The target is a 4-hydroxybenzoyl-CoA thioesterase/acyl-CoA thioester hydrolase from Gammaproteobacteria. Its binding site combines a beta strand, a helix bearing aromatic and aliphatic side chains, and the neighbouring loops.

Target sequence: MSEPFSIPIRVYIEDTDAGGIVYYVNYLKYMERARTELVRALGYDKPAMPQQGLLLVVHSAEVQYRRSAILDDQLRASASIGKLGRAAITFEQKIWRGDEIICEGVVKVACVDDASRKPCALPETIYQALKAASQ

Starting design, an 84-residue minibinder: GPPYLDKVRGTFFIDGNTPTILMKASPEFYDEQVHFLQSMVDYVESLDVENLVVNVEVDTSELSEEQRRVIEELAERIRRAAER

Predicted structure:
Amino acid sequence: MSEPFSIPIRVYIEDTDAGGIVYYVNYLKYMERARTELVRALGYDKPAMPQQGLLLVVHSAEVQYRRSAILDDQLRASASIGKLGRAAITFEQKIWRGDEIICEGVVKVACVDDASRKPCALPETIYQALKAASQ
Amino acid sequence: GPPYLDKVRGTFFIDGNTPTILMKASPEFYDEQVHFLQSMVDYVESLDVENLVVNVEVDTSELSEEQRRVIEELAERIRRAAER
Repeated sequence: MSEPFSIPIRVYIEDTDAGGIVYYVNYLKYMERARTELVRALGYDKPAMPQQGLLLVVHSAEVQYRRSAILDDQLRASASIGKLGRAAITFEQKIWRGDEIICEGVVKVACVDDASRKPCALPETIYQALKAASQ
Repeated sequence: GPPYLDKVRGTFFIDGNTPTILMKASPEFYDEQVHFLQSMVDYVESLDVENLVVNVEVDTSELSEEQRRVIEELAERIRRAAER
């Protein structure tokens, strides 16, 4: 019944090549914005910054590009939690133009110590918020 | 790594190591696949980083010889742009 969290994305000229076609790597940036805003909506202020010595980083990703988006397209970038571990979150993400999937992916994000970059557990408050959102 | 997908223009894969682009090239999607690879060349060339290694794996078995040369040249350009 409920739709996954999403954000609106307008394709601007800075996102496109000379022919007005979105550079495909920019879909990764749209997905990152969606993950950041999902975590913010769950109550985590400034989610893209190191927090209490911890940082969220992409560990792995698989992204399929299905259609091209063009200058001035109105897109939506979605994010939902597919798998939640103590030190990693696997997001399921799509980019839509209307009812059409432009791009989709599975992105595993790991929690690491900012200084050592070694894996560490997600802070309890964000873990519980993510767990509640994944149910 | 993930398998090639018939209906997609390309797959970008990272598994904690070297980034990988996978593509099963087809005559049906050839023009879009050329654009995909050219976009990756342009992006990698725009980065201000050195000694990045990117794996590019393409299956050109369904393409004509001329189409294969174009796709393979673009794949090589991505590798060279990353390593500069």

The binder's first strand initially pairs with the target's backbone from His59 to Tyr65, while its first helix rests against target residues including Tyr24 and Val25. Each candidate makes one edit to the best design so far. All structures and outcomes here are computed, not measured, and real binding may differ.

## Candidate 1: position 7

Q: What does Lys7 to Asn do in the loop before the binder's first strand?

A: Predicted binding is reduced. Lys7 has no consistent contact with the target, yet with Asn the model cannot place the binder reliably. The contacts do not explain this result.

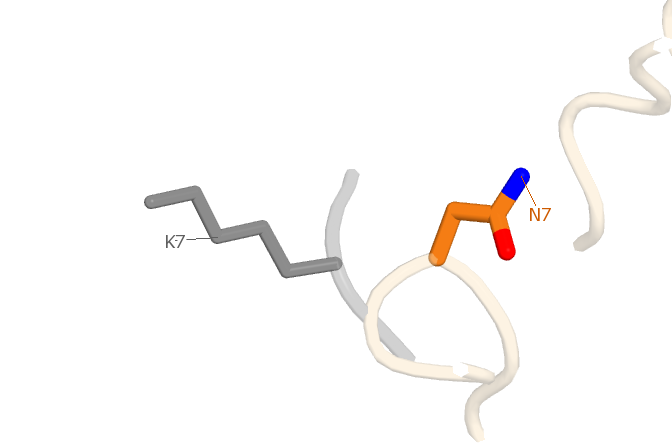
Lys7 to Asn, with the old side chain gray and the new one orange; target residues, blue in other close-ups, are too distant to draw. Dashes in these pictures mark polar contacts in a single prediction; a bond that most other predictions lack is treated as absent in the text.

## Candidate 2: position 12

Q: How does Phe12 to Leu fare in the binder's first strand?

A: It scores below the starting design. Phe12 lies against target Leu28 and shares a backbone hydrogen bond with target Val63. The smaller Leu leaves the binder's placement uncertain, so this version of the interface may depend on the ring's contact.

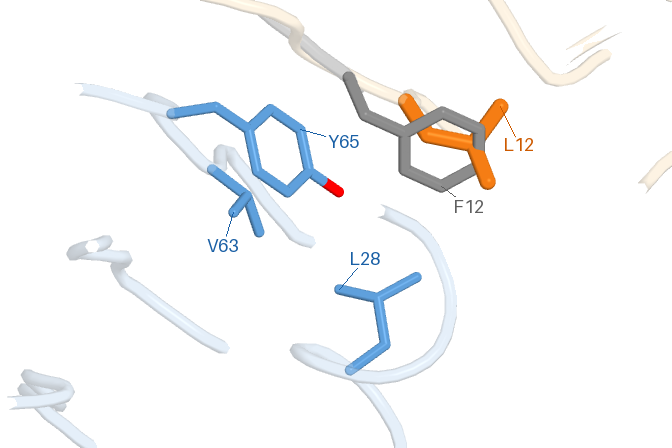
Phe12 to Leu, overlaid on the earlier pose, with target Leu28, Val63 and Tyr65.

## Candidate 3: position 8

Q: What follows from the binder loop edit Val8 to Gln?

A: By the model, this candidate is less likely to bind. Val8 sits against target Gln64, a contact that a longer, polar side chain may hold less well. No dependable complex emerges with Gln.

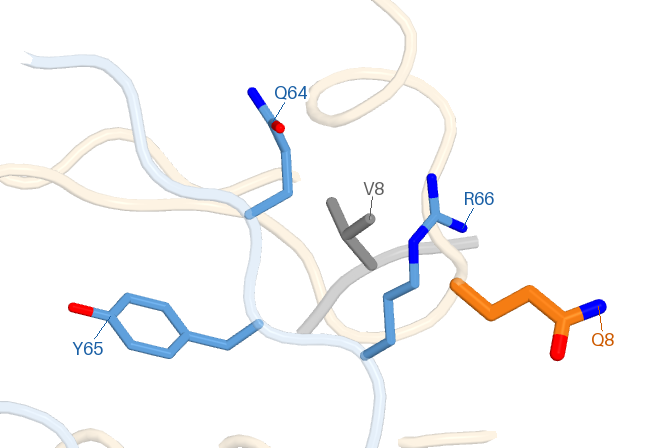
Val8 to Gln, overlaid on the earlier pose, with target Gln64, Tyr65 and Arg66.

## Candidate 4: position 11

Q: What is the effect of Thr11 to Ser in the binder's strand?

A: The edit is predicted to be damaging, and the docking becomes uncertain. Thr11 only grazes target Glu62, Val63 and Gln64, so contacts explain little. Its branched side chain favors strand geometry, which Ser may support less well.

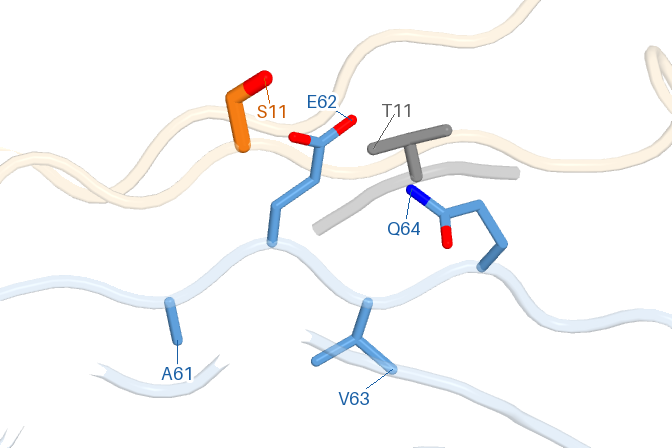
Thr11 to Ser, overlaid on the earlier pose, with target Ala61 through Gln64.

## Candidate 5: position 9

Q: How does Arg9 to Ile, early in the same strand, compare?

A: Predicted binding is greatly improved, making this the best design so far. Arg9 contacts target Arg66 and hydrogen-bonds to its backbone, but also brings a positive charge near target Arg67. Ile keeps the backbone hydrogen bond with target Tyr65 and nestles among target Tyr24, Tyr65, Arg66 and Arg67.

Less repulsion and more nonpolar contact probably outweigh the losses, which include binder Val8's contact with target Gln64 and binder Ser39's with target Tyr23.

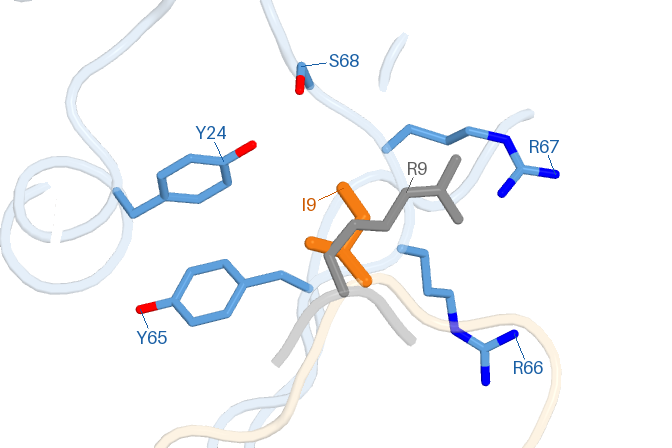
Arg9 to Ile, with target Tyr24, Tyr65, Arg66, Arg67 and Ser68.

## Candidate 6: position 10

Q: With Ile9 carried forward, what does the adjacent edit Gly10 to Leu do?

A: This is expected to be a much weaker binder. Gly10 forms a backbone hydrogen bond with target Tyr65, and the model finds no convincing arrangement with Leu. A side chain here may crowd the paired strands.

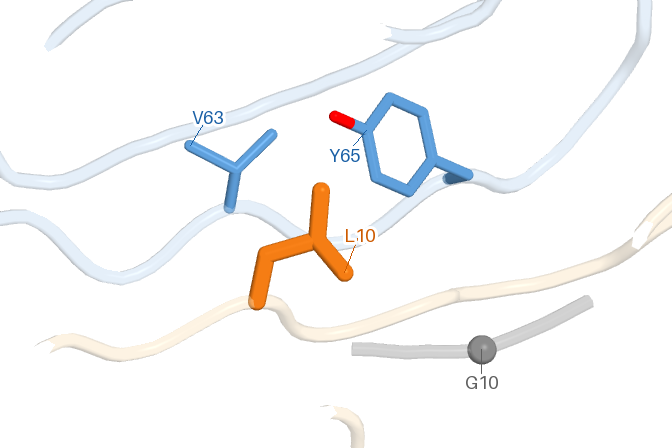
Gly10 to Leu, overlaid on the earlier pose, with target Val63 and Tyr65.

## Candidate 7: position 9

Q: What happens with Ile9 to Ser in the binder's strand?

A: It scores far below the best design so far and has no reliable placement. Small, polar Ser probably cannot replace Ile against target Tyr24, Tyr65, Arg66 and Arg67. Since Ser is also uncharged, removing Arg's charge seems insufficient without nonpolar bulk.

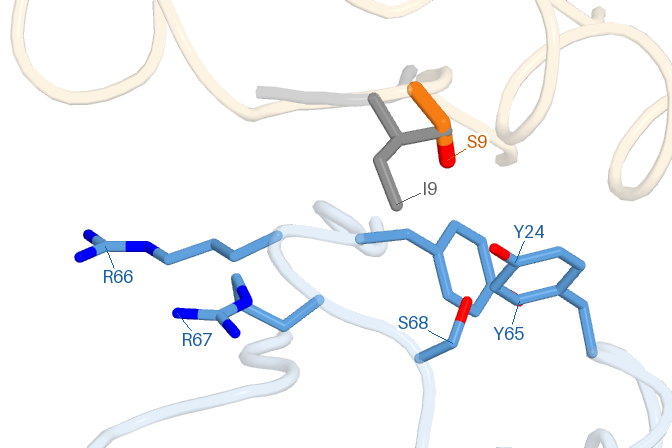
Ile9 to Ser, with target Tyr24, Tyr65, Arg66, Arg67 and Ser68.

## Candidate 8: position 15

Q: How does Asp15 to Pro fare at the far end of the binder's strand?

A: Predicted binding is sharply reduced. Asp15 rests on target Ser60, whereas the Pro variant has no clear docking position. Proline restricts the backbone and lacks an amide hydrogen, which may disturb the pairing on either side.

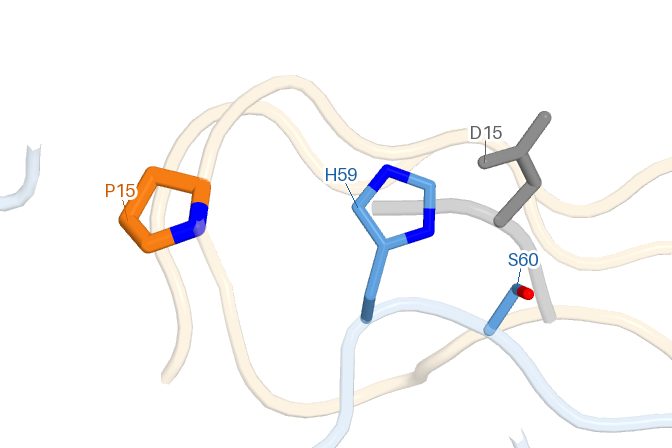
Asp15 to Pro, overlaid on the earlier pose, with target His59 and Ser60.

## Candidate 9: position 10

Q: What does Gly10 to Tyr do to the binder?

A: It is expected to make a weaker binder. The pose changes: Tyr10 touches target Val25, Leu28 and Val63 and hydrogen-bonds to target Tyr65, while its backbone pairs with target Ala61 instead of Tyr65. The ring apparently fits only by rearranging the interface, so new contacts need not mean a better design.

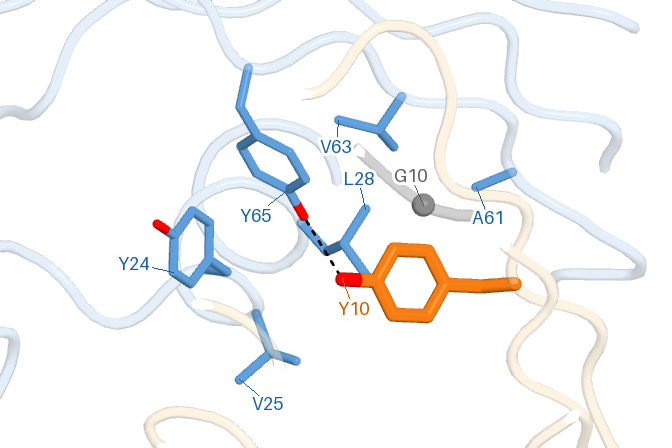
Gly10 to Tyr, with the old binder overlaid on the new pose, beside target Tyr24, Val25, Leu28, Ala61, Val63 and Tyr65.

## Candidate 10: position 15

Q: What comes of Asp15 to Asn at the end of the binder's strand?

A: Predicted binding is essentially unchanged, and the edit is not kept. Asn lies against target Ser60 just as Asp does, suggesting that the negative charge contributes little.

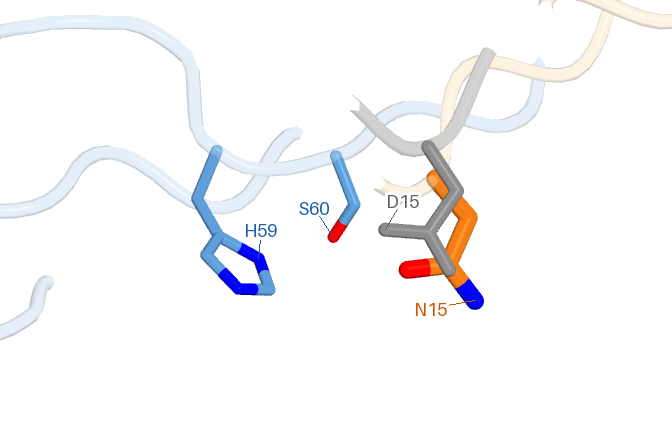
Asp15 to Asn, with target His59 and Ser60.

## Candidate 11: position 10

Q: How does the binder respond to Gly10 to Trp?

A: The model rates it far less likely to bind and cannot settle on a complex. The large ring probably has no room where Gly10 pairs with target Tyr65.

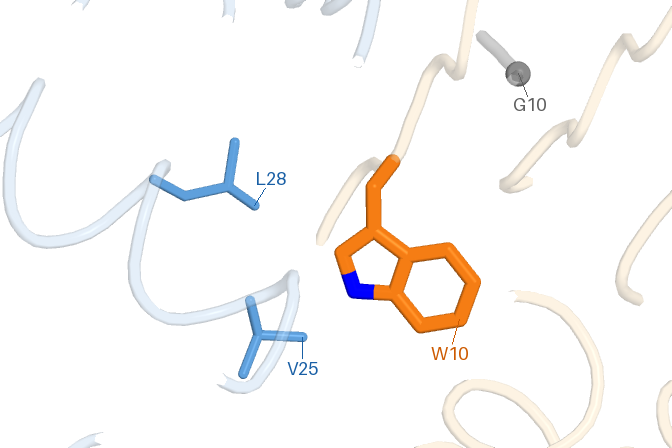
Gly10 to Trp, overlaid on the earlier pose, with target Val25 and Leu28.

## Candidate 12: position 10

Q: What about Gly10 to Asn, which puts a smaller, polar side chain there?

A: It is predicted to be severely damaging. Gly10's pairing with target Tyr65 gives way to an uncertain placement. With aliphatic, aromatic and polar replacements all scoring lower, glycine's tiny size or backbone freedom is the likely requirement.

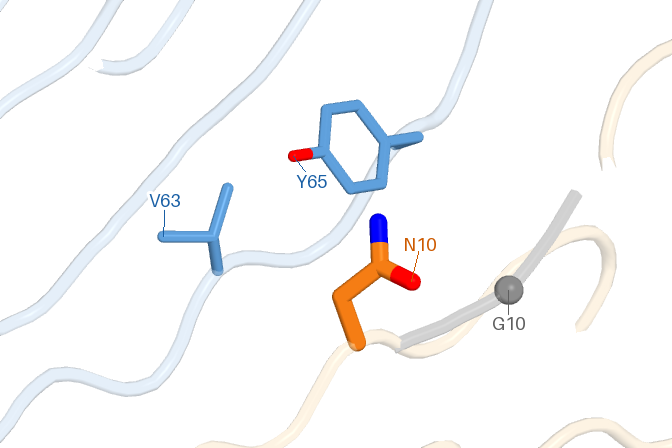
Gly10 to Asn, overlaid on the earlier pose, with target Val63 and Tyr65.

## Candidate 13: position 15

Q: Where does the binder strand edit Asp15 to Ser rank?

A: It is predicted to be tolerated, with no real gain, so Asp stays. Ser only brushes target His59 and Ser60, which suggests that Asp's closer contact with Ser60 is dispensable.

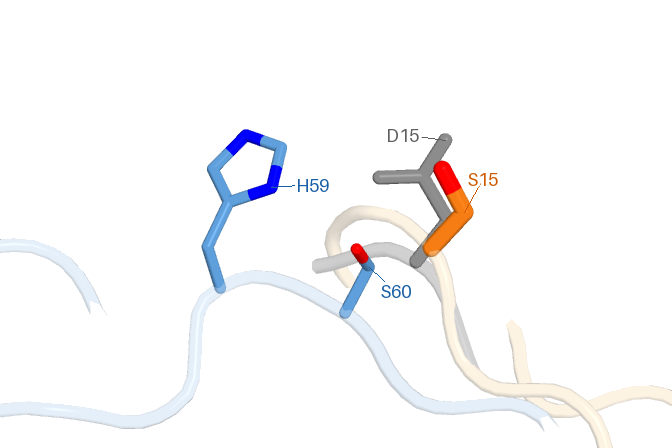
Asp15 to Ser, with target His59 and Ser60.

## Candidate 14: position 12

Q: What does Phe12 to Leu do in the binder carrying Ile9?

A: It scores far above the best design so far and takes its place. Leu retains the backbone hydrogen bond with target Val63 but gives up Phe's contacts with target Leu28 and Tyr65. Elsewhere, binder Ser39 gains a hydrogen bond to the backbone of target Tyr24, and binder Asp15 loses its contact with target Ser60.

The same edit scores lower alongside Arg9, so its effect depends on context. Perhaps a smaller side chain lets the binder settle once Ile9 anchors the strand, though the contacts do not establish this.

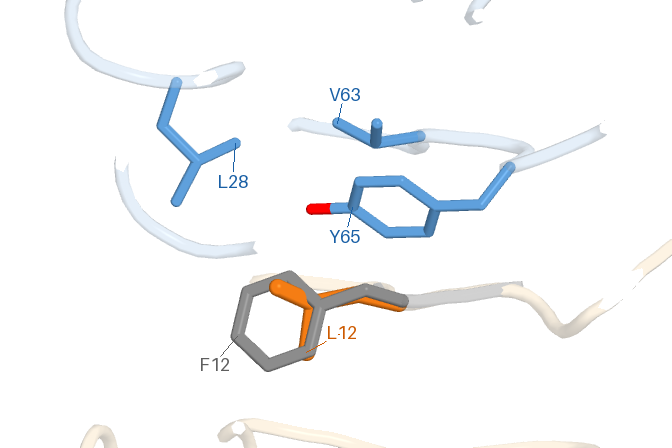
Phe12 to Leu, with target Leu28, Val63 and Tyr65.

## Candidate 15: position 13

Q: With Ile9 and Leu12 in the binder's strand, how does Phe13 to Arg fare?

A: The edit is predicted to be advantageous and is carried forward. Phe13 merely leans on target Glu62, while Arg forms a salt bridge with it, probably a better match for an acidic neighbour. Binder Thr11 also gains contact with that glutamate.

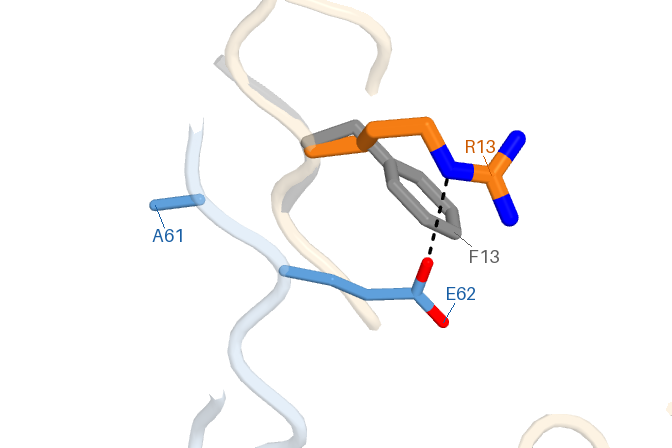
Phe13 to Arg, with target Ala61 and Glu62.

## Candidate 16: position 7

Q: What does the loop edit Lys7 to Asn do alongside binder Ile9, Leu12 and Arg13?

A: Predicted binding is about the same, so Lys stays. Lys7 has no lasting contact, and Asn only skims target Arg66 and Arg67. This interface may absorb an edit that the starting one cannot.

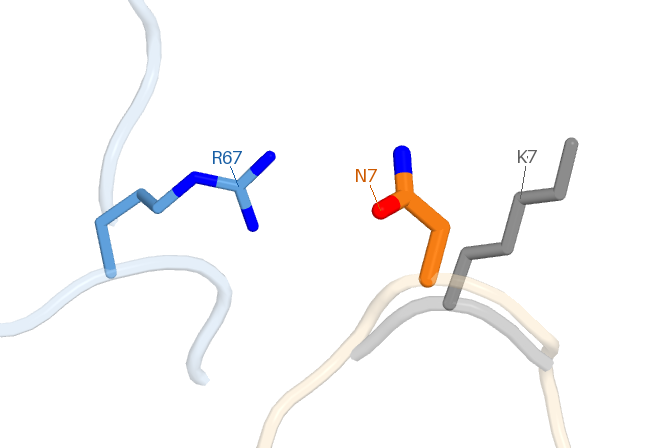
Lys7 to Asn, with target Arg67.

## The overall best design

Candidate 15 ranks highest, combining Arg9 to Ile, Phe12 to Leu and Phe13 to Arg. It is expected to be a far stronger binder than the start, and its interface is predicted with confidence.

Its sequence: GPPYLDKVIGTLRIDGNTPTILMKASPEFYDEQVHFLQSMVDYVESLDVENLVVNVEVDTSELSEEQRRVIEELAERIRRAAER

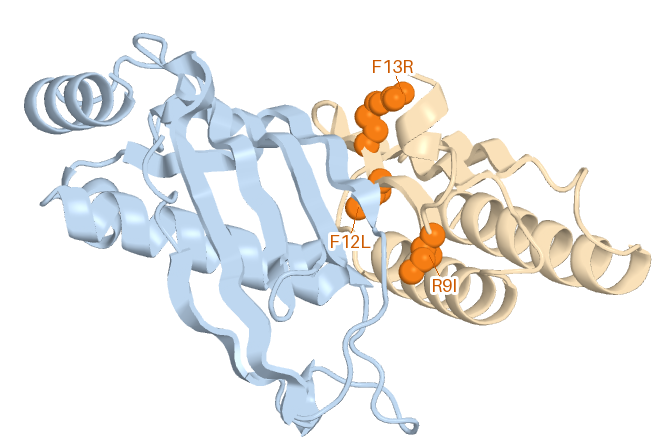
The whole final complex, with the target pale blue, the binder pale orange and side chains that differ from the start as orange spheres.

## What this target wants

The predictions favor a binder strand that pairs with the target's backbone: Ile9 and Gly10 with target Tyr65, Leu12 with target Val63, Ile14 with target Ala61, and the adjoining loop's Gly16 with target His59.

A binder helix covers the neighbouring surface, although no candidate tests its positions. Its His35, Phe36 and Ser39 meet target Tyr24, and its Tyr43 meets target Val25. Hydrogen bonds link binder His35 to target Asp17 and binder Glu32 to target Ser68.

Along the binder's strand, the model prefers nonpolar bulk at position 9, glycine at 10, Thr over Ser at 11, Leu at 12 once Ile9 is present, and a positive charge at 13 facing target Glu62. Position 15 accepts Asp, Asn or Ser. The predictions argue against Arg or Ser at 9, a side chain at 10 and proline at 15, and, at least in the starting design, against Asn at 7 and Gln at 8.